# Substitutions in a minibinder against a Streptomyces IS200-like protein

Our target was a transposase IS200-like domain-containing protein from Streptomyces, possibly a single domain of it.

Target sequence: MLVQARVDGDHLLVQLPGRLAFAARQRTLNVSLEPVAEVRVEPSWWRALRIGAPGRHYRFRPGRWCAGQLRHARGRDFVALMENHPALVIDFDHWQSPYVRLALSVGNPHGLAALLRDRAGRLGGTPADDAPCDAN

The site took in a short helix carrying Trp45, Trp46 and Arg47, a loop from Leu49 to Pro54, strand residues Tyr58, Phe60 and Arg71, and another loop with Pro62 and Gly63. Facing it was a helical minibinder of 93 residues.

Starting binder: MEKLTFKEVQKGLGENANNFFKVAMVVKDGLSEEDKEEALDTLILMIKSSEKAREMFKKILETPDENVDFSEIGLDAEDIKKLKALIKEALNQ

Predicted complex (target, then binder):
């Protein structure tokens, strides 16, 4: 069973399956979508893992799954990943979030990514700030 | 015959096991030279910051290829040769 995630108003509600919930010592997450900076789907799930040190509640079954917190120089990531499933990756850009990244193995990652981008209150500044120049 | 498995390496690496797993995945499934450069840098950092990691990497290199069994995470014999080459490069830094 995969991670369940749904948008509820301005929040993302995440429910971990039993194995991952036990490993992370956490059944649910409720995070604000306001600090969301980027949402993408990572086809190779291990690429969603950043170099870092395990937090207090992190478990890792190599080649199978991992769940919990990883610490690194830019903050903490929460991961709940299962082998052979694309990862929904959500990056946050503010201290208002307990995590700078969520990386989740969800059933419909592309659909949820599209919904999150629409609901996150615009993921960036004006269209010209980071956009490539048009060929004109 | 006793094999060196990824589970045993994981125990020896402790907190570095997740980072070494990512290095192994780059060897197995890496898509770019940038991934490979990051993997080498990660190994170098582990070696410089952890005596346990340095000793485990030496143990891996000293173990004959046919006795290194990382099939649990999907590495085959060719992957083991590539991984050892990368570890050897990192230890020579």
């Amino acid at each position: 069973m995969l991670v369940q995630a749904r948008v509820d108003g301005d929040h993302l509600l995440v429910q971990l399956p039993g194995r991952l919930a036990f490993a992370a010592r956490q059944r649910t997450l409720n995070v604000s979508l306001e600090p969301v900076a980027e949402v993408r789907v990572e086809p190779s799930w291990w690429r969603a893992l950043r170099i870092g040190a395990p937090g207090r509640h992190y478990r890792f079954r190599p080649g199978r799954w991992c769940a919990g917190q990883l610490r690194h120089a830019r903050g903490r990531d929460f991961v709940a990943l299962m082998e052979n499933h694309p990862a929904l990756v959500i990056d946050f850009d503010h201290w208002q979030s307990p995590y700078v990244r969520l990386a989740l193995s969800v059933g419909n990652p592309h659909g949820l990514a599209a919904l999150l981008r629409d609901r996150a209150g615009r993921l960036g500044g004006t269209p010209a700030d980071d956009a490539p120049c048009d060929a004109n | 015959m006793e094999k060196l498995t990824f589970k045993e390496v994981q125990k020896g690496l402790g907190e570095n096991a997740n980072n070494f797993f990512k290095v192994a995945m780059v060897v197995k499934d890496g898509l770019s030279e940038e991934d490979k450069e990051e993997a080498l840098d990660t190994l170098i950092l582990m070696i410089k910051s952890s005596e346990k990691a340095r000793e485990m990497f030496k143990k891996i290199l000293e173990t004959p290829d046919e006795n290194v069994d990382f099939s649990e995470i999907g590495l085959d014999a060719e992957d083991i040769k590539k991984l050892k080459a990368l570890i050897k490069e990192a230890l020579n830094q």

Each round made one substitution in the working design, the best binder up to that point. The structures were predicted by computer and the effects calculated from their interfaces, so nothing here was measured.

1. We began with F21L, in the binder's second helix, which came out far behind in the prediction. The phenylalanine had rested against the target's Trp45, Phe60, Pro62 and Gly63, and with leucine the binder could not be placed reliably. The smaller side chain probably could not replace a flat ring among those aromatic neighbours.

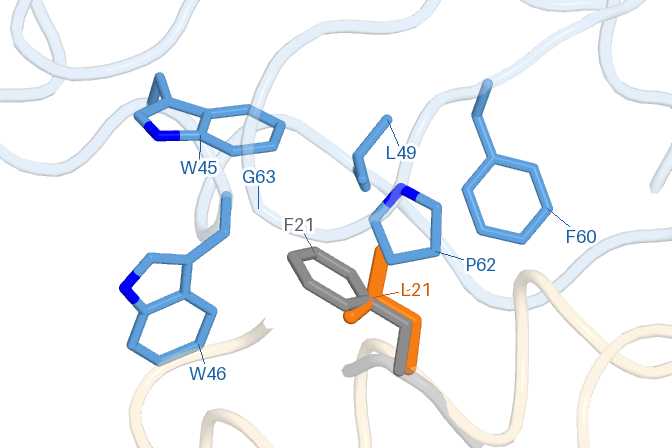
F21L, with the old side chain in gray, the new one in orange, and target residues including Trp45, Phe60 and Pro62 in blue. The close-ups each come from a single predicted structure, whose polar contacts are dashed; the discussion ignores those that don't recur across predictions.

2. N18V, on the same helix, gave a better predicted binder and entered the working design. Valine gave up asparagine's hydrogen bond and packing with target Tyr58 but stayed against target Phe60. Meanwhile binder Phe21 reached target Trp46, and binder Asp29 formed a salt bridge with target Arg47, gains that may have outweighed the loss.

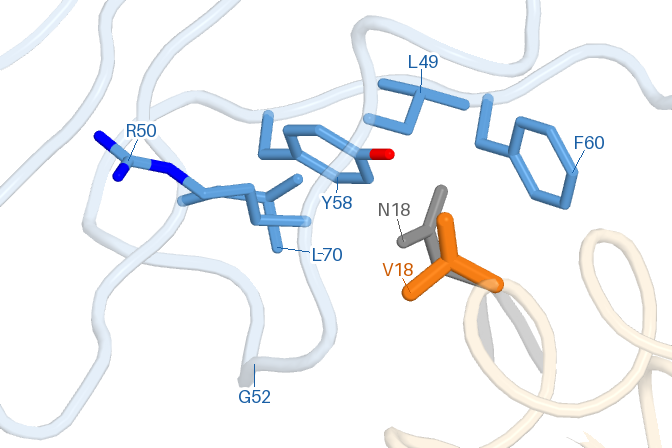
N18V beside target Leu49, Tyr58 and Phe60.

3. In the third helix, D35N was predicted to destabilize the complex. Aspartate had formed a salt bridge with target Arg47, whereas asparagine found no lasting partner. Since the two are similar in size, the missing negative charge was the likely cause.

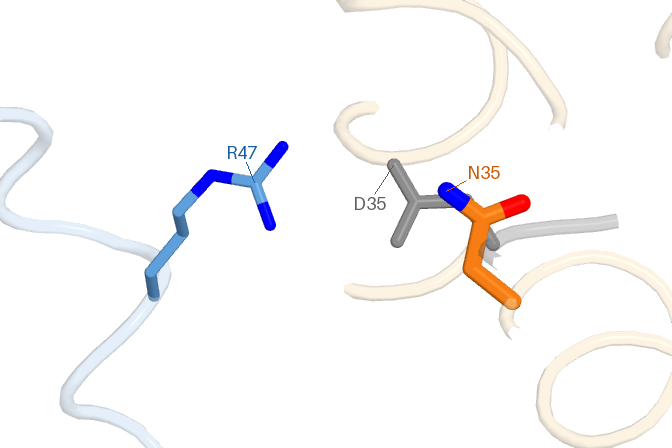
D35N with target Arg47.

4. Q10R, in the first helix, made a much poorer predicted binder. Arginine still lay against target Pro62 but lost glutamine's hydrogen bond to the backbone of target Phe60. The amide presumably had a reach and geometry that the longer, charged group could not match.

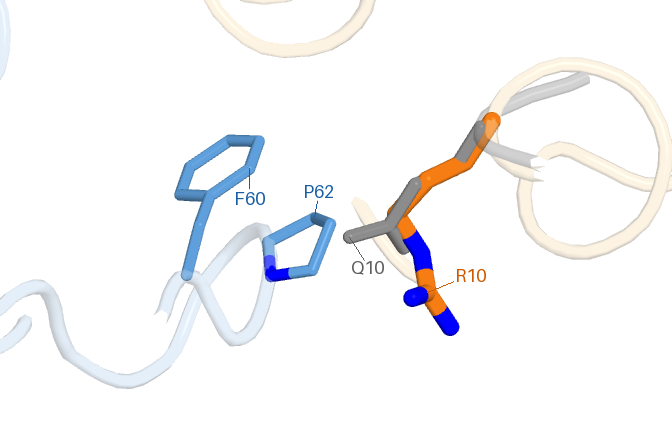
Q10R near target Phe60 and Pro62.

5. With N19M, in the second helix, the design fell behind in the prediction. Methionine preserved the packing against target Ile51 but not asparagine's hydrogen bond to the backbone of target Gly52. Binder Asp29 also let go of target Trp46 and Arg47, so the cost may have spread along the helix.

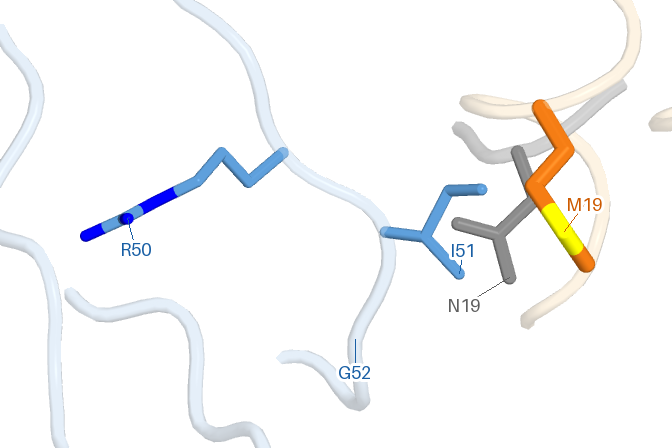
N19M alongside target Arg50, Ile51 and Gly52.

6. T42L, in the third helix, was predicted to destabilize the complex greatly. Threonine had only grazed target Ile51, and leucine packed against it, but binder Asn19 lost both that residue and its hydrogen bond to target Gly52. The new hydrophobic contact seemed to displace a more valuable arrangement.

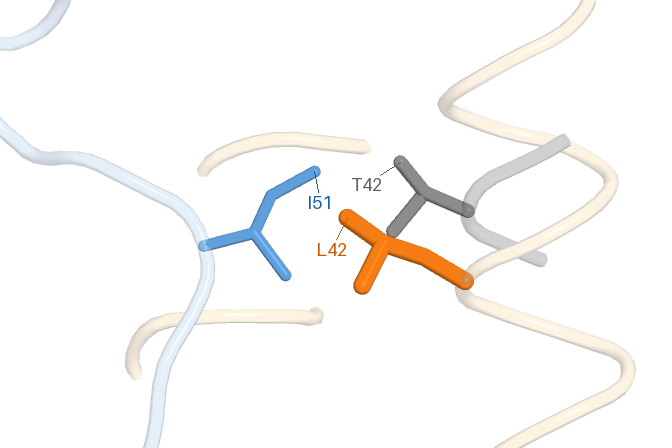
T42L and target Ile51.

7. N19V landed far behind in the prediction. Like methionine, valine touched target Ile51 but had no side-chain group to hydrogen-bond with target Gly52, and binder Phe21 and Asp29 both lost target Trp46. Together, the two variants suggested that hydrophobic packing alone was not enough at this position.

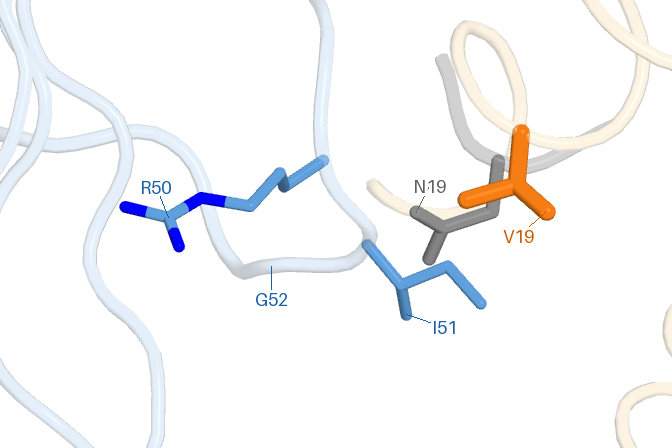
N19V with target Arg50, Ile51 and Gly52.

8. V26K, in the second helix, came out ahead in the prediction and joined N18V in the working design. Lysine lay against target Trp46, as valine had, and binder Lys22 regained a contact with that ring. A long side chain with a positive tip can suit tryptophan, although the contacts did not establish this as the reason.

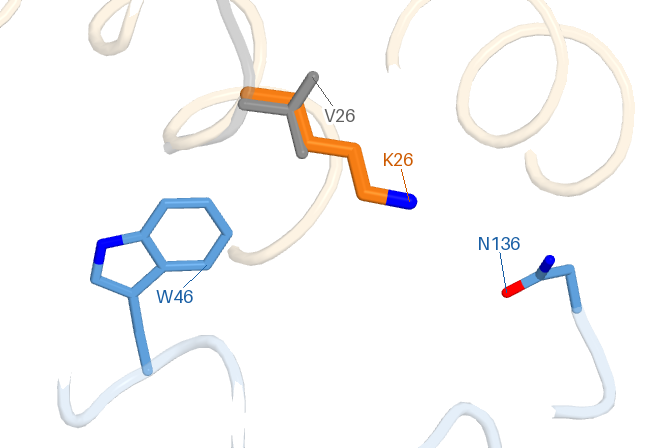
V26K with target Trp46 and Asn136.

9. Further along that helix, D29L produced a far poorer predicted binder. Leucine packed against target Ser44, Trp46 and Arg47, but the salt bridge to Arg47 was gone. The binder shifted, and its Phe6 and Gln10 came away from target Pro62, with Gln10 also losing its hydrogen bond. The charge pair may have helped hold the binder in register.

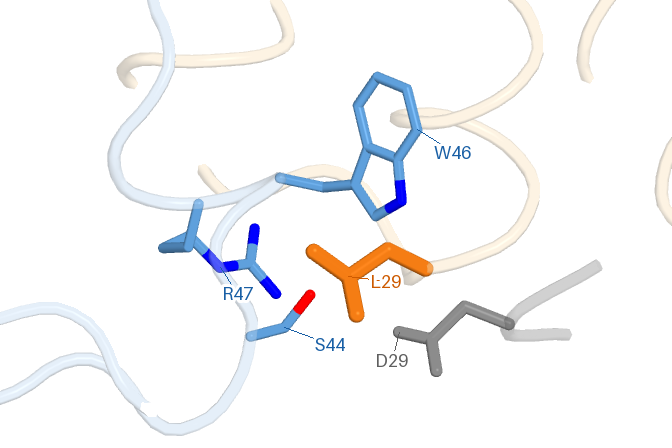
D29L beside target Ser44, Trp46 and Arg47.

10. The prediction put K22R, also in the second helix, behind the working design. Arginine retained the positive charge, the packing against target Leu49 and the hydrogen bond to its backbone, but no longer met target Trp46. Its broader tip perhaps fitted this space less well.

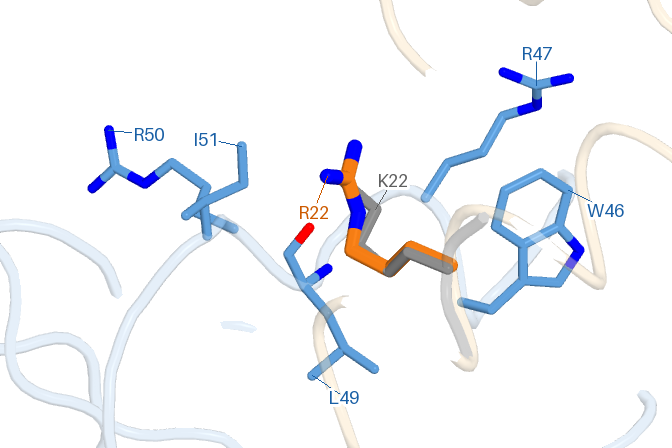
K22R near target Trp46, Leu49 and Ile51.

11. A large predicted destabilization followed F6S, in the first helix. Phenylalanine had leaned on target Pro62, and with serine no dependable binding arrangement emerged. Aromatic rings pack well against proline, and a small polar group probably removed that support, possibly disturbing the binder's own packing too.

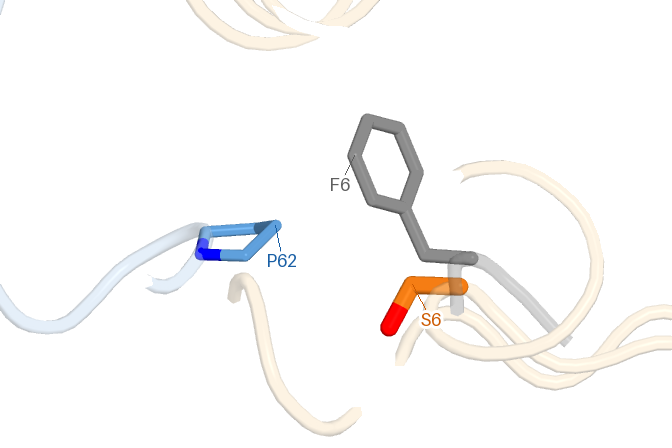
F6S with target Pro62.

12. L75Y, in a binder loop, finished far behind in the prediction. Neither side chain made a persistent contact with the target, yet binder Gln10 lost its hydrogen bond to target Phe60, and binder Lys22 and Asp29 left target Trp46. The bulkier ring may have acted indirectly, by altering the binder's shape.

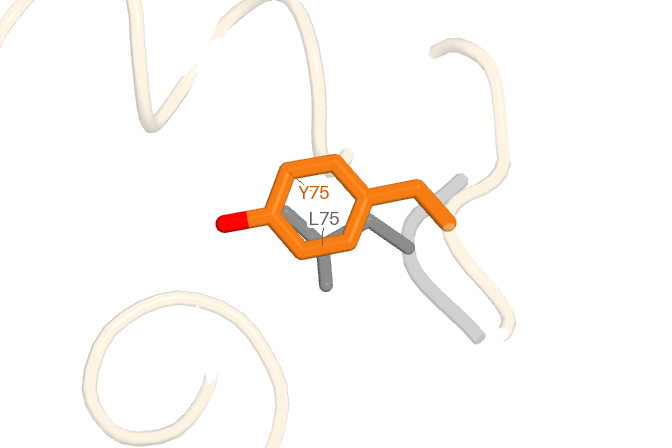
L75Y, with no target residue close enough to be drawn.

13. M56A, in the fourth helix, was a poorer predicted binder. Neither methionine nor alanine engaged the target steadily, and the interface contacts offered no explanation. A loss of packing within the binder was one possibility.

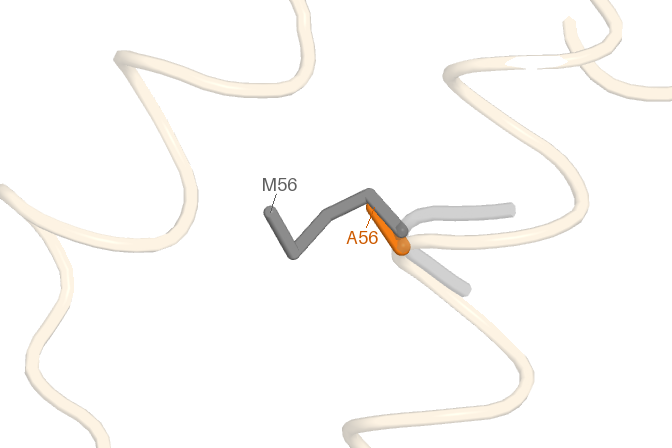
M56A, with no target residue near enough to appear.

14. A17L, in the second helix, came out about level in the prediction and was not kept. Where alanine had just brushed target Phe60, leucine packed against it and Pro62, but binder Phe21 lost target Trp46 and Gly63. The gains and losses may have cancelled.

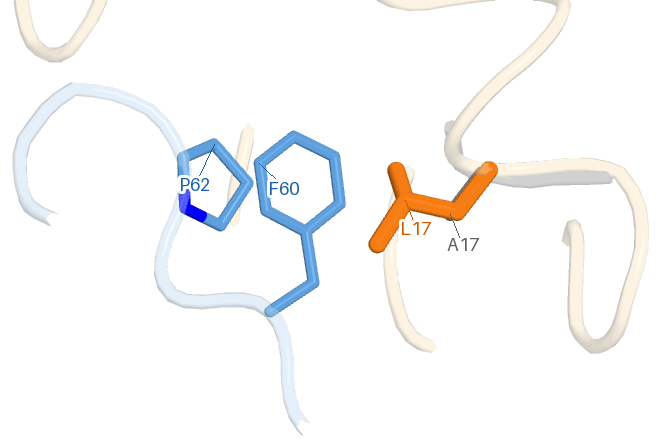
A17L next to target Phe60 and Pro62.

15. K22S was predicted to destabilize the complex severely. Serine scarcely reached target Trp46 and Leu49, and the hydrogen bond to the Leu49 backbone disappeared. Set beside the milder setback with arginine, this suggested that the position needed a long hydrogen-bond donor.

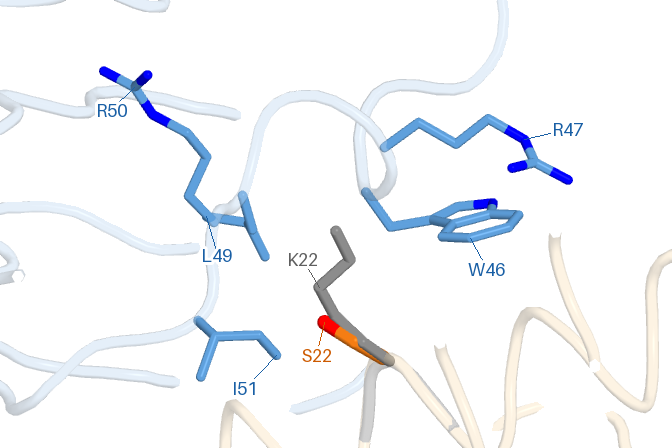
K22S near target Trp46, Leu49 and Ile51.

16. F21T left the design far behind in the prediction. Of the broad target patch that phenylalanine had covered, threonine retained just Pro62, and binder Gln10 lost its hydrogen bond to target Phe60. A small polar side chain apparently could not span this aromatic surface.

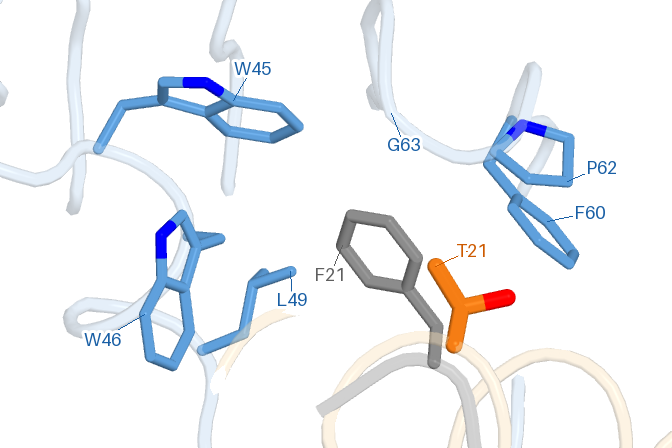
F21T among target Trp45, Trp46, Phe60 and Pro62.

17. V18T was predicted to stabilize the complex and was carried forward. Threonine traded valine's contact with target Phe60 for one with target Leu49 and restored a hydrogen bond to target Tyr58. It plausibly combined valine's compact, branched shape with asparagine's ability to hydrogen-bond. Binder Lys22 lost target Trp46 here too, so that loss alone may not explain the K22R result.

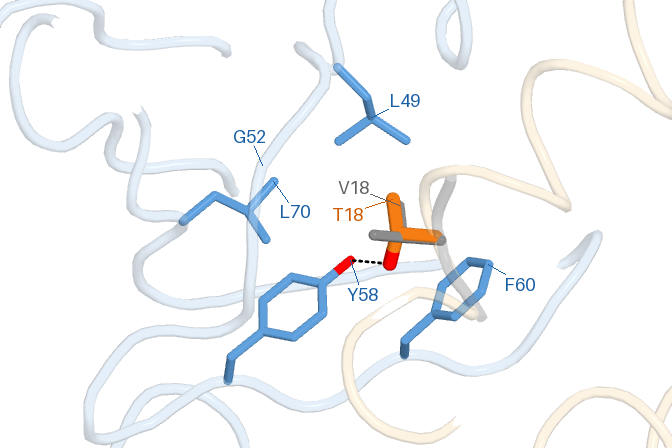
V18T beside target Leu49, Tyr58 and Phe60.

18. F21I yielded a much poorer predicted binder. The ring had touched target Trp45, Trp46, Leu49, Phe60, Pro62 and Gly63, and with isoleucine the binder's placement became uncertain. As with leucine and threonine, the likeliest problem was the loss of a large, flat aromatic face.

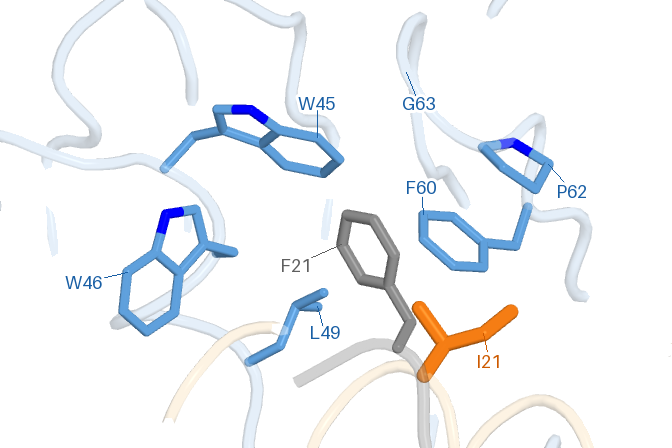
F21I among target Trp45, Trp46, Phe60 and Pro62.

The best design was the one from round 17, which differed from the start by N18T/V26K. It came out far ahead of the starting binder in the prediction, and its interface was modelled with confidence.

Final binder: MEKLTFKEVQKGLGENATNFFKVAMKVKDGLSEEDKEEALDTLILMIKSSEKAREMFKKILETPDENVDFSEIGLDAEDIKKLKALIKEALNQ

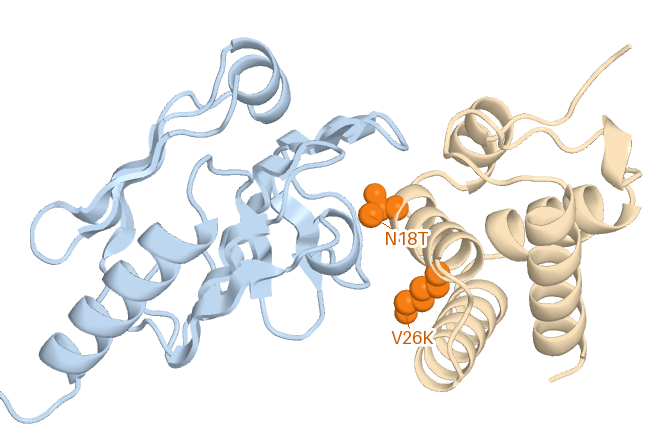
The final complex, with the target in pale blue, the binder in pale orange, and the N18T/V26K side chains as orange spheres.

So what did this target want? The predictions favored an interface built around the binder's second helix, with aromatic Phe21 spread across the target's Trp45, Trp46, Phe60 and Pro62, and with binder Phe6 also meeting that proline. They favored hydrogen bonds to the target's backbone, from binder Gln10 to Phe60, binder Asn19 to Gly52 and binder Lys22 to Leu49, which called for amides at the first two positions and a long donor at the third. Of the residues tried, a small, branched hydroxyl side chain did best at binder position 18, facing target Tyr58, and lysine at binder position 26, beside target Trp46. Acidic side chains were preferred at binder positions 29 and 35, opposite target Arg47.

The predictions argued against shrinking the aromatic residues, neutralizing those acids, or putting arginine in place of binder Gln10 or Lys22. They also disfavored extra hydrophobic packing that came at the cost of a hydrogen bond or salt bridge. Even away from the interface, they favored keeping binder Met56 and Leu75 over the replacements tried.